The binder covered the β-strands of a DUF2218 domain-containing protein from Gammaproteobacteria, along with neighboring loops and a little of one helix. Many side chains on this surface are acidic.

Target: MLKTHALIVTASPSLHMKKLCRHFSHKLEVSFDDHQGEIHFPMGLTRLEVRDQTLVLEGQADDEAQLERLQQVTADHLLRFARKEPLTIDWQPGAPAAHSTAGDA

Starting nanobody: EVQLVESGGGLVQPGGSLRLSCAASGFEGELPGMSWVRQAPGKGLEWVATIRGSRGTIDYVDSVKGRFTISRDNAKKSLYLQMNSLRAEDTAVYYCAKLNVFSNRIESRGQGTLVTVSS

Predicted starting complex, target first:
């Protein structure tokens, strides 16, 4: 099981997440609200979380080829839906850092 | 704001049945993935069952498979747990919960409903 993540800085992280999740909810197993989501693609799992002005993505797949396909489908649709706002999606290996200060409340 | 309210708990004999309900509010559209978790007296939280979002895929902890059934009604924004063949070890406070997708920790839950299985 391989993981990847990306941190997308944007003024509208919930909007971008919901557009992506809603698009796929007609075809795939998708769960989301204003703050988090998950999309069960045939090649793997994309998890999403809103953290302040950042949309955090995590991709998970069984092998590198599946992970690459997961990254591609996730990023392509996010960029397509963000027609007026250029998003930068830089994938890194491994899981994202744990959510820091919200848990202390 | 998300609000979850559990009901349907009570005192029941071993082998009996109960149906728990959860009224959910604060969600736009369909319910997200939802779970039942429970806490036995003096113990930590234990995950029991999950029903996922758009397609409704279901998972259970092994100890309840074949005895418990999770379900939902998206029109009523309600989550259910049918509990059959109850055992003393099922005694717990049961919570309807939305879990964080990264950590599986509880993001939202209600006050819970007590199920006591006792002779």
């Amino acid at each position: 099981m391989l993981k990847t993540h990306a941190l997308i800085v944007t003024a509208s992280p919930s909007l971008h997440m919901k557009k992506l999740c809603r698009h796929f909810s007609h075809k795939l197993e998708v769960s989301f609200d204003d703050h988090q989501g998950e999309i069960h693609f045939p090649m793997g799992l994309t998890r999403l979380e809103v953290r302040d002005q950042t949309l955090v993505l995590e991709g998970q797949a069984d092998d590198e080829a599946q992970l690459e396909r997961l990254q591609q489908v996730t990023a392509d649709h996010l960029l397509r839906f963000a027609r007026k706002e250029p998003l930068t999606i830089d994938w890194q290996p491994g899981a994202p850092a744990a959510h820091s200060t919200a848990g202390d409340a | 704001e998300v609000q979850l309210v559990e009901s349907g708990g009570g005192l029941v004999q071993p082998g009996g049945s109960l149906r728990l309900s959860c009224a959910a509010s604060g969600f736009e559209g369909e319910l997200p993935g939802m779970s039942w978790v429970r806490q036995a007296p003096g113990k930590g939280l234990e995950w029991v069952a999950t029903i996922r979002g758009s397609r409704g895929t279901i998972d259970y902890v092994d100890s309840v498979k074949g005895r418990f059934t999770i379900s939902r009604d998206n029109a009523k924004k309600s989550l259910y747990l049918q509990m059959n063949s109850l055992r003393a070890e099922d005694t717990a406070v049961y919570y309807c919960a939305k879990l964080n997708v990264f950590s599986n920790r509880i993001e939202s839950r209600g006050q819970g409903t007590l199920v006591t299985v006792s002779s």

Structures and outcomes alike were computed, so every statement about binding is a prediction rather than a measurement. Numbering is sequential along each chain. Each candidate was compared with the parent sequence, the best binder so far.

## Candidate 1

G33L/S54L/F102E replaced G33, hydrogen-bonded to target S31; S54, bonded to target L28, E29 and V30; and F102, which lay against target R47, E49, V56 and E58. Modeling suggested much looser binding. No reliable placement emerged, perhaps partly because glutamate replaced a ring between two acids.

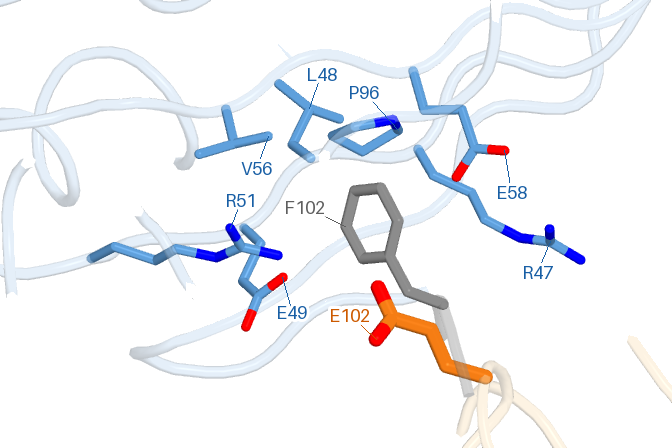
F102E near target R47, E49, V56 and E58, with the old side chain gray, the new orange and the target blue. The close-ups each come from a single predicted structure, whose polar contacts are dashed; some don't hold up in repeat predictions, and the text doesn't count them.

## Candidate 2

R55Y/V101H changed residues resting on target L28 and E29, and on Q36, E38 and R47, respectively. Afterward, the nanobody was expected to bind far less tightly. Its position was uncertain, leaving the cause unresolved.

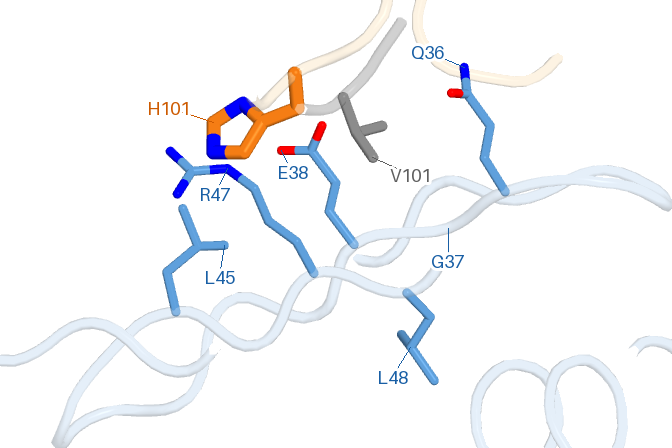
V101H on the parent's pose, near target Q36, E38 and R47.

## Candidate 3

R52Y/N100D altered a salt bridge to target E38 and a hydrogen bond to target E49. Predicted affinity was greatly diminished. No dependable complex formed; extra net negative charge probably suited this acidic surface poorly.

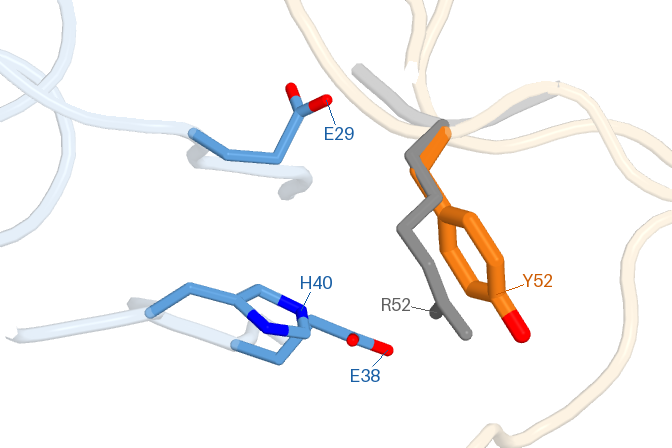
R52Y on the parent's pose, near target E29, E38 and H40.

## Candidate 4

R52D/V101S reversed the charge facing target E38 and shrank the residue against target Q36 and R47. The pair was predicted to be very detrimental to binding. The model could not place the binder, plausibly reflecting repulsion and lost packing.

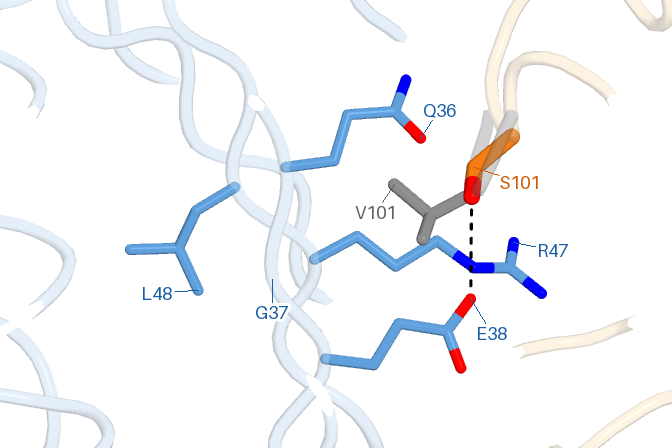
V101S near target Q36, E38 and R47.

## Candidate 5

G53K/S54R changed two small CDR2 residues hydrogen-bonded to target E29. With these applied, modeled binding weakened sharply. No clear docking remained. Despite their complementary charge, the long side chains may have crowded this turn.

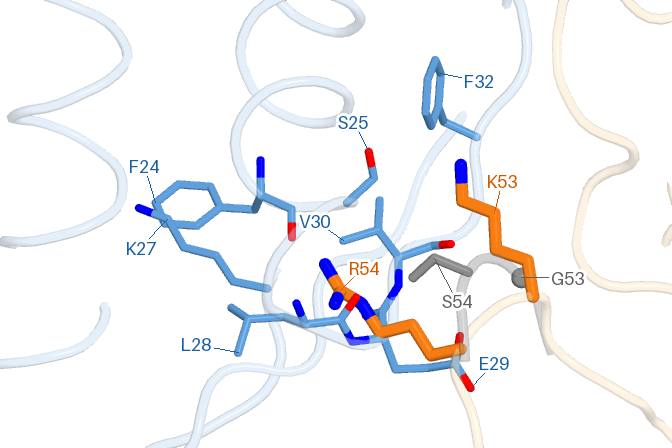
G53K/S54R on the parent's pose, near target S25, E29 and V30.

## Candidate 6

G33D/R52M/S54T replaced residues contacting target S31, E38 and V30, respectively. The variant showed a large predicted affinity loss. Without a trustworthy complex, no single mutation could be blamed.

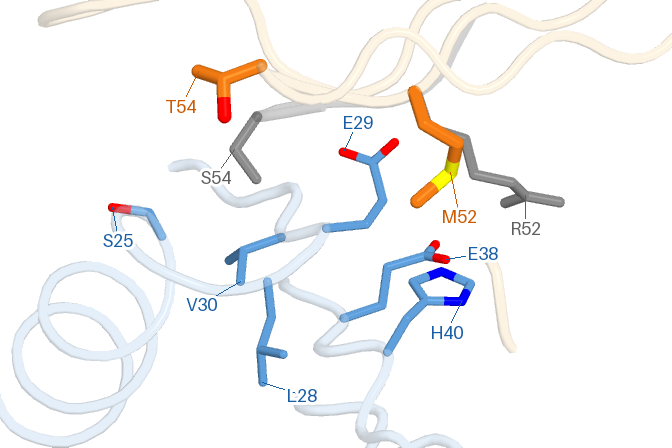
R52M/S54T on the parent's pose, near target E29, V30 and E38.

## Candidate 7

G33Y/G53M/E107H enlarged glycines bonded to target S31 and E29, and removed an acid near target D33 and E49. The model suggested far looser binding. Placement was unreliable; the added bulk may have outweighed any relief of repulsion.

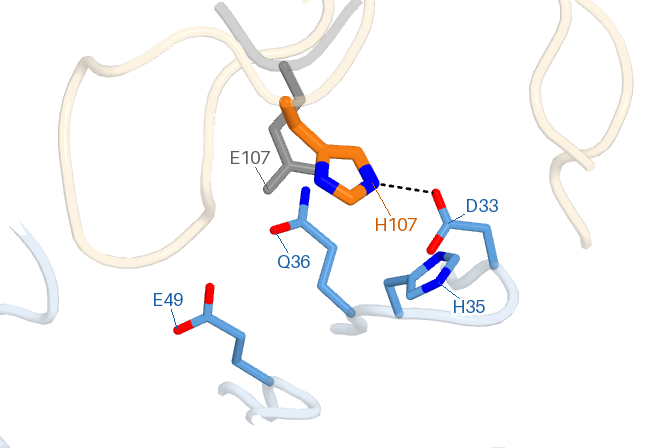
E107H near target D33, Q36 and E49.

## Candidate 8

G33R/G56A/N100S changed hydrogen-bond partners of target S31, E29 and E49. This binder was expected to hold less tightly. It shifted, S100 bonded to target Q36, and neither R33 nor A56 kept steady contact. Lost CDR2 contacts may have contributed.

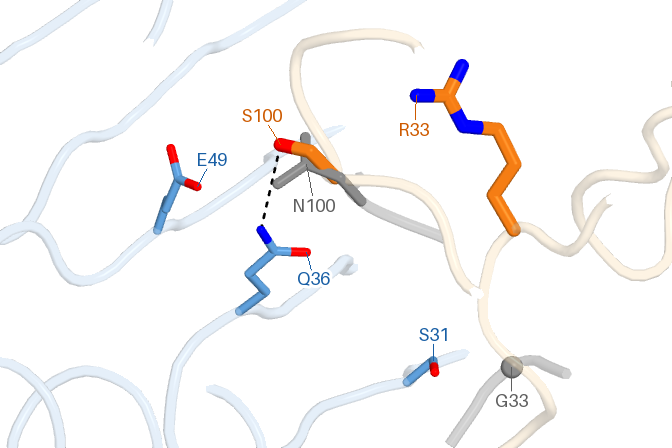
G33R/N100S near target S31, Q36 and E49.

## Candidate 9

E28Y/L99S changed a CDR1 residue without steady contact and a CDR3 residue whose backbone bonded to target Q36. Predicted affinity improved, and this became the parent sequence. The binder shifted: Y28 lay against target F32, and the backbones of Y28 and E30 paired with target F32 and V30. S99 kept the backbone bond. Pairing along the strand probably helped, though neither mutation was tested alone.

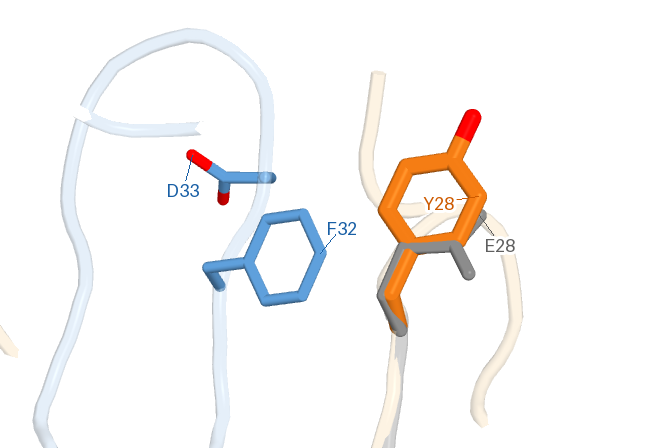
E28Y near target F32 and D33, with the old binder on the new pose.

## Candidate 10

G53Y/F102M changed a glycine grazing target E29 and H40, and the ring on the patch around target V56. The pair was predicted to be detrimental to binding. Y53 gained packing against target E29, S31 and H40, but M102 missed target R51, E58 and P96, possibly the costlier change.

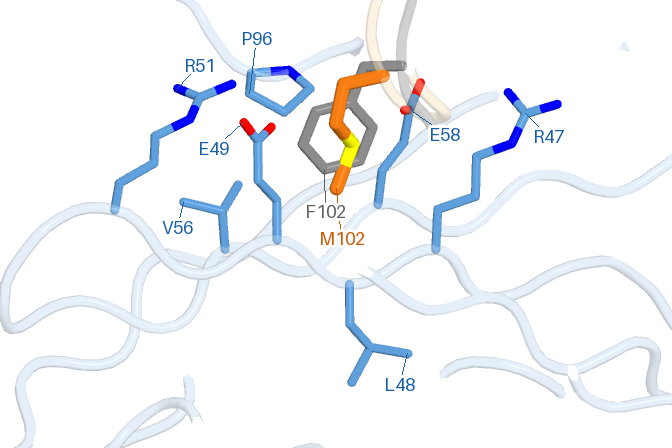
F102M near target R47, R51, V56, E58 and P96.

## Candidate 11

In P32L/G33T/N100S, the old proline had skimmed target S31, the glycine lacked steady contact, and the asparagine bonded to target E49. With these applied, binding was expected to weaken greatly. L32 reached target S31 and Q36–E38, T33 had no steady partner, and S100 kept its bond. Binder E30 lost its backbone pairing, but the contacts did not explain so large a drop.

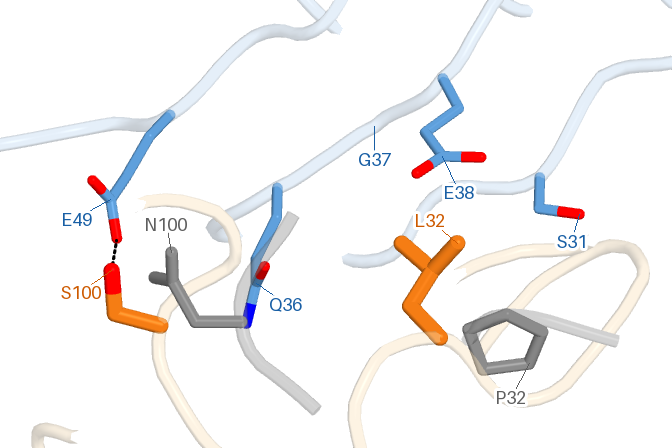
P32L/N100S near target S31, Q36, E38 and E49.

## Candidate 12

G26A/Y28N/G29A replaced the tyrosine on target F32 and glycines brushing target D33 and V30. The variant gave a large predicted affinity loss. No convincing complex emerged; CDR1 may have needed glycine's flexibility or a larger residue at 28.

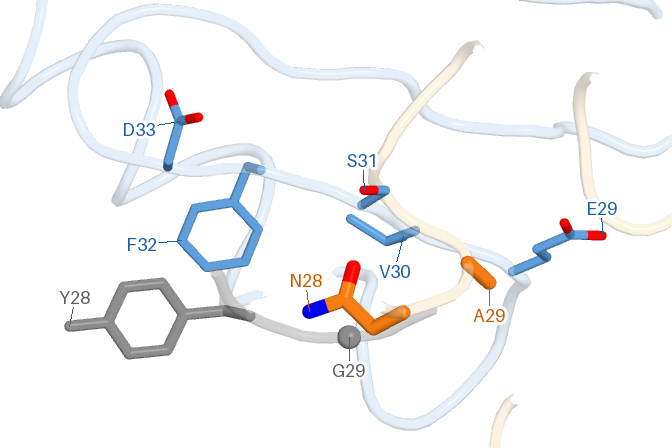
Y28N/G29A on the parent's pose, near target V30, F32 and D33.

## Candidate 13

E30M/N100S/F102Y changed residues paired with target V30, bonded to target E49 and seated around target V56. Modeling suggested much looser binding. The binder's position was unresolved, so a poor fit for the added hydroxyl remained only a possibility.

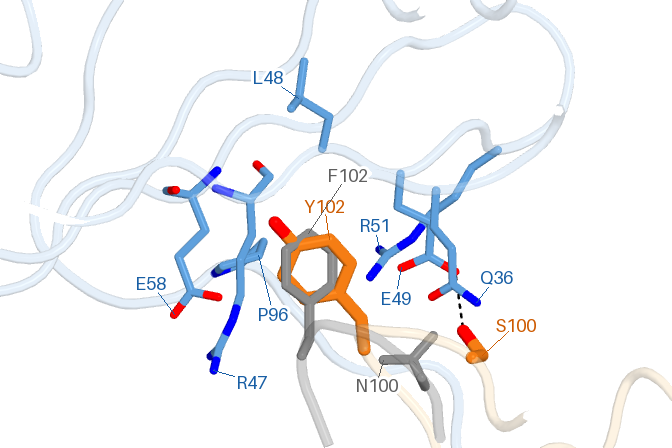
N100S/F102Y near target R47, E49 and E58.

## Candidate 14

Y28E/P32L/R55G changed the ring on target F32 and residues lightly touching target S31 and H40. Afterward, weaker binding was expected. E28 kept the contacts with target F32 and formed a salt bridge to target R22, L32 gained packing, and G55 lacked steady contact. Binder F102 lost target R51, but the contacts offered no clear explanation.

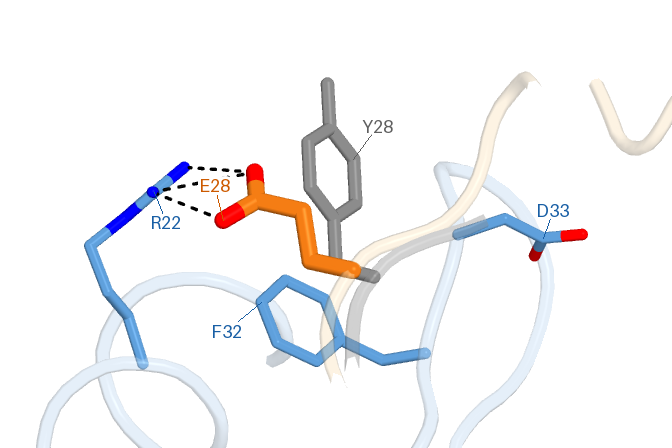
Y28E near target R22, F32 and D33.

## Candidate 15

P32L/N100S/V101F replaced residues skimming target S31, bonded to target E49, and resting on target Q36 and R47. Predicted affinity improved, making this the parent sequence. L32 lay across target S31 and Q36–E38, S100 kept its bond, and F101 added contact with target E49. Candidate 11 shared P32L/N100S, which pointed toward F101's broader surface, although that candidate also carried G33T.

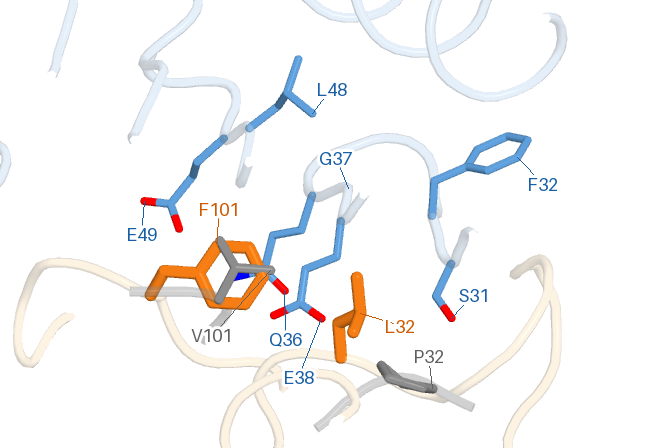
P32L/V101F near target S31, Q36, E38 and E49.

## Candidate 16

E30I/G53S/E107L replaced acids near target E29 and E49, and a glycine grazing target E38 and R47. The set was predicted to be about neutral for binding and was not kept. I30 retained a backbone bond to target S31, S53 stayed peripheral, and L107 met target Q36. Packing lost by binder L32 and R55 may have offset the reduced repulsion.

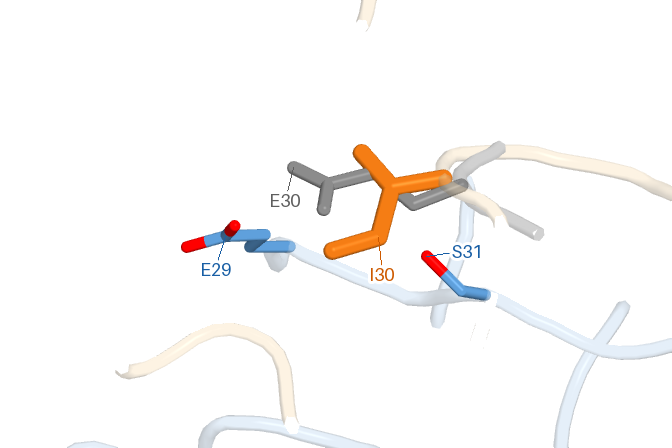
E30I near target E29 and S31.

## Candidate 17

L32F/S100N/S103T changed the leucine across target S31 and Q36–E38, the serine bonded to target E49, and another brushing target A98. With these applied, modeled binding weakened sharply. The binder shifted: its F32 moved toward target E29 and H40, N100 bonded to target Q36 and E49, and T103 lacked steady contact. The larger ring may have displaced CDR1.

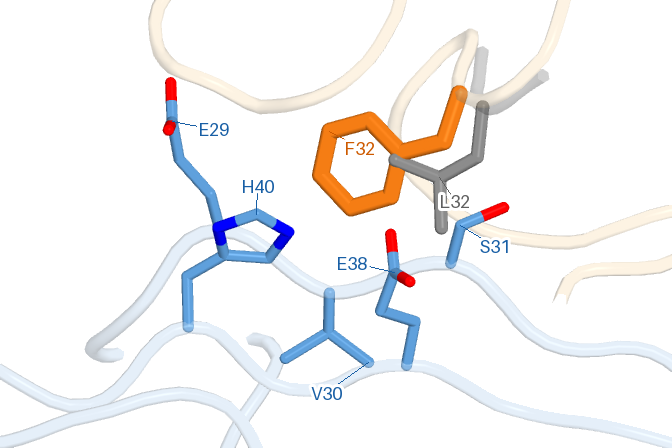
L32F near target E29, S31 and H40, with the old binder on the new pose.

## Candidate 18

G33T/R55G/E107L changed a glycine grazing target Q36, an arginine salt-bridged to target E29 and bonded to H40, and the acid near target E49. The variant gave a predicted affinity gain and was kept. T33 and G55 had no steady partners, L107 rested on target Q36, and binder F101 reached target G37. Trading repulsion for packing plausibly helped, although E107L had also appeared in a neutral candidate.

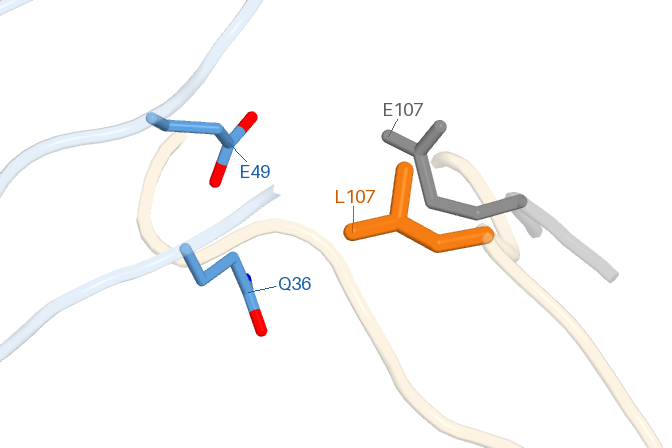
E107L near target Q36 and E49.

## The resulting design

Candidate 18 was best overall, with far better predicted binding than the start. It carried E28Y/P32L/G33T/R55G/L99S/N100S/V101F/E107L.

Final nanobody: EVQLVESGGGLVQPGGSLRLSCAASGFYGELLTMSWVRQAPGKGLEWVATIRGSGGTIDYVDSVKGRFTISRDNAKKSLYLQMNSLRAEDTAVYYCAKSSFFSNRILSRGQGTLVTVSS

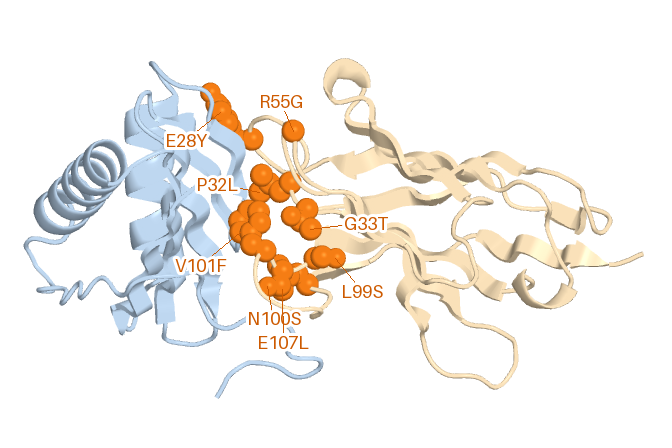
The final complex, with the target pale blue, the binder pale orange and the mutated side chains as orange spheres.

The predictions favored an interface carried by CDR1 and CDR3. In CDR1, they favored tyrosine at 28, packed and backbone-paired with target F32, and leucine at 32 across target S31, Q36 and E38. In CDR3, they favored phenylalanines at 101 and 102, covering target Q36, R47, E49 and V56. Around these, binder K98 formed a salt bridge to target D33, a small polar residue at 100 bonded to target E49, and leucine at 107 met target Q36.

Candidates that added acids facing the target's acids, put bulky residues at binder 53 or 54, or replaced Y28 or F102 all fared worse in the models. Because mutations always came in groups, these preferences were inferences about combinations.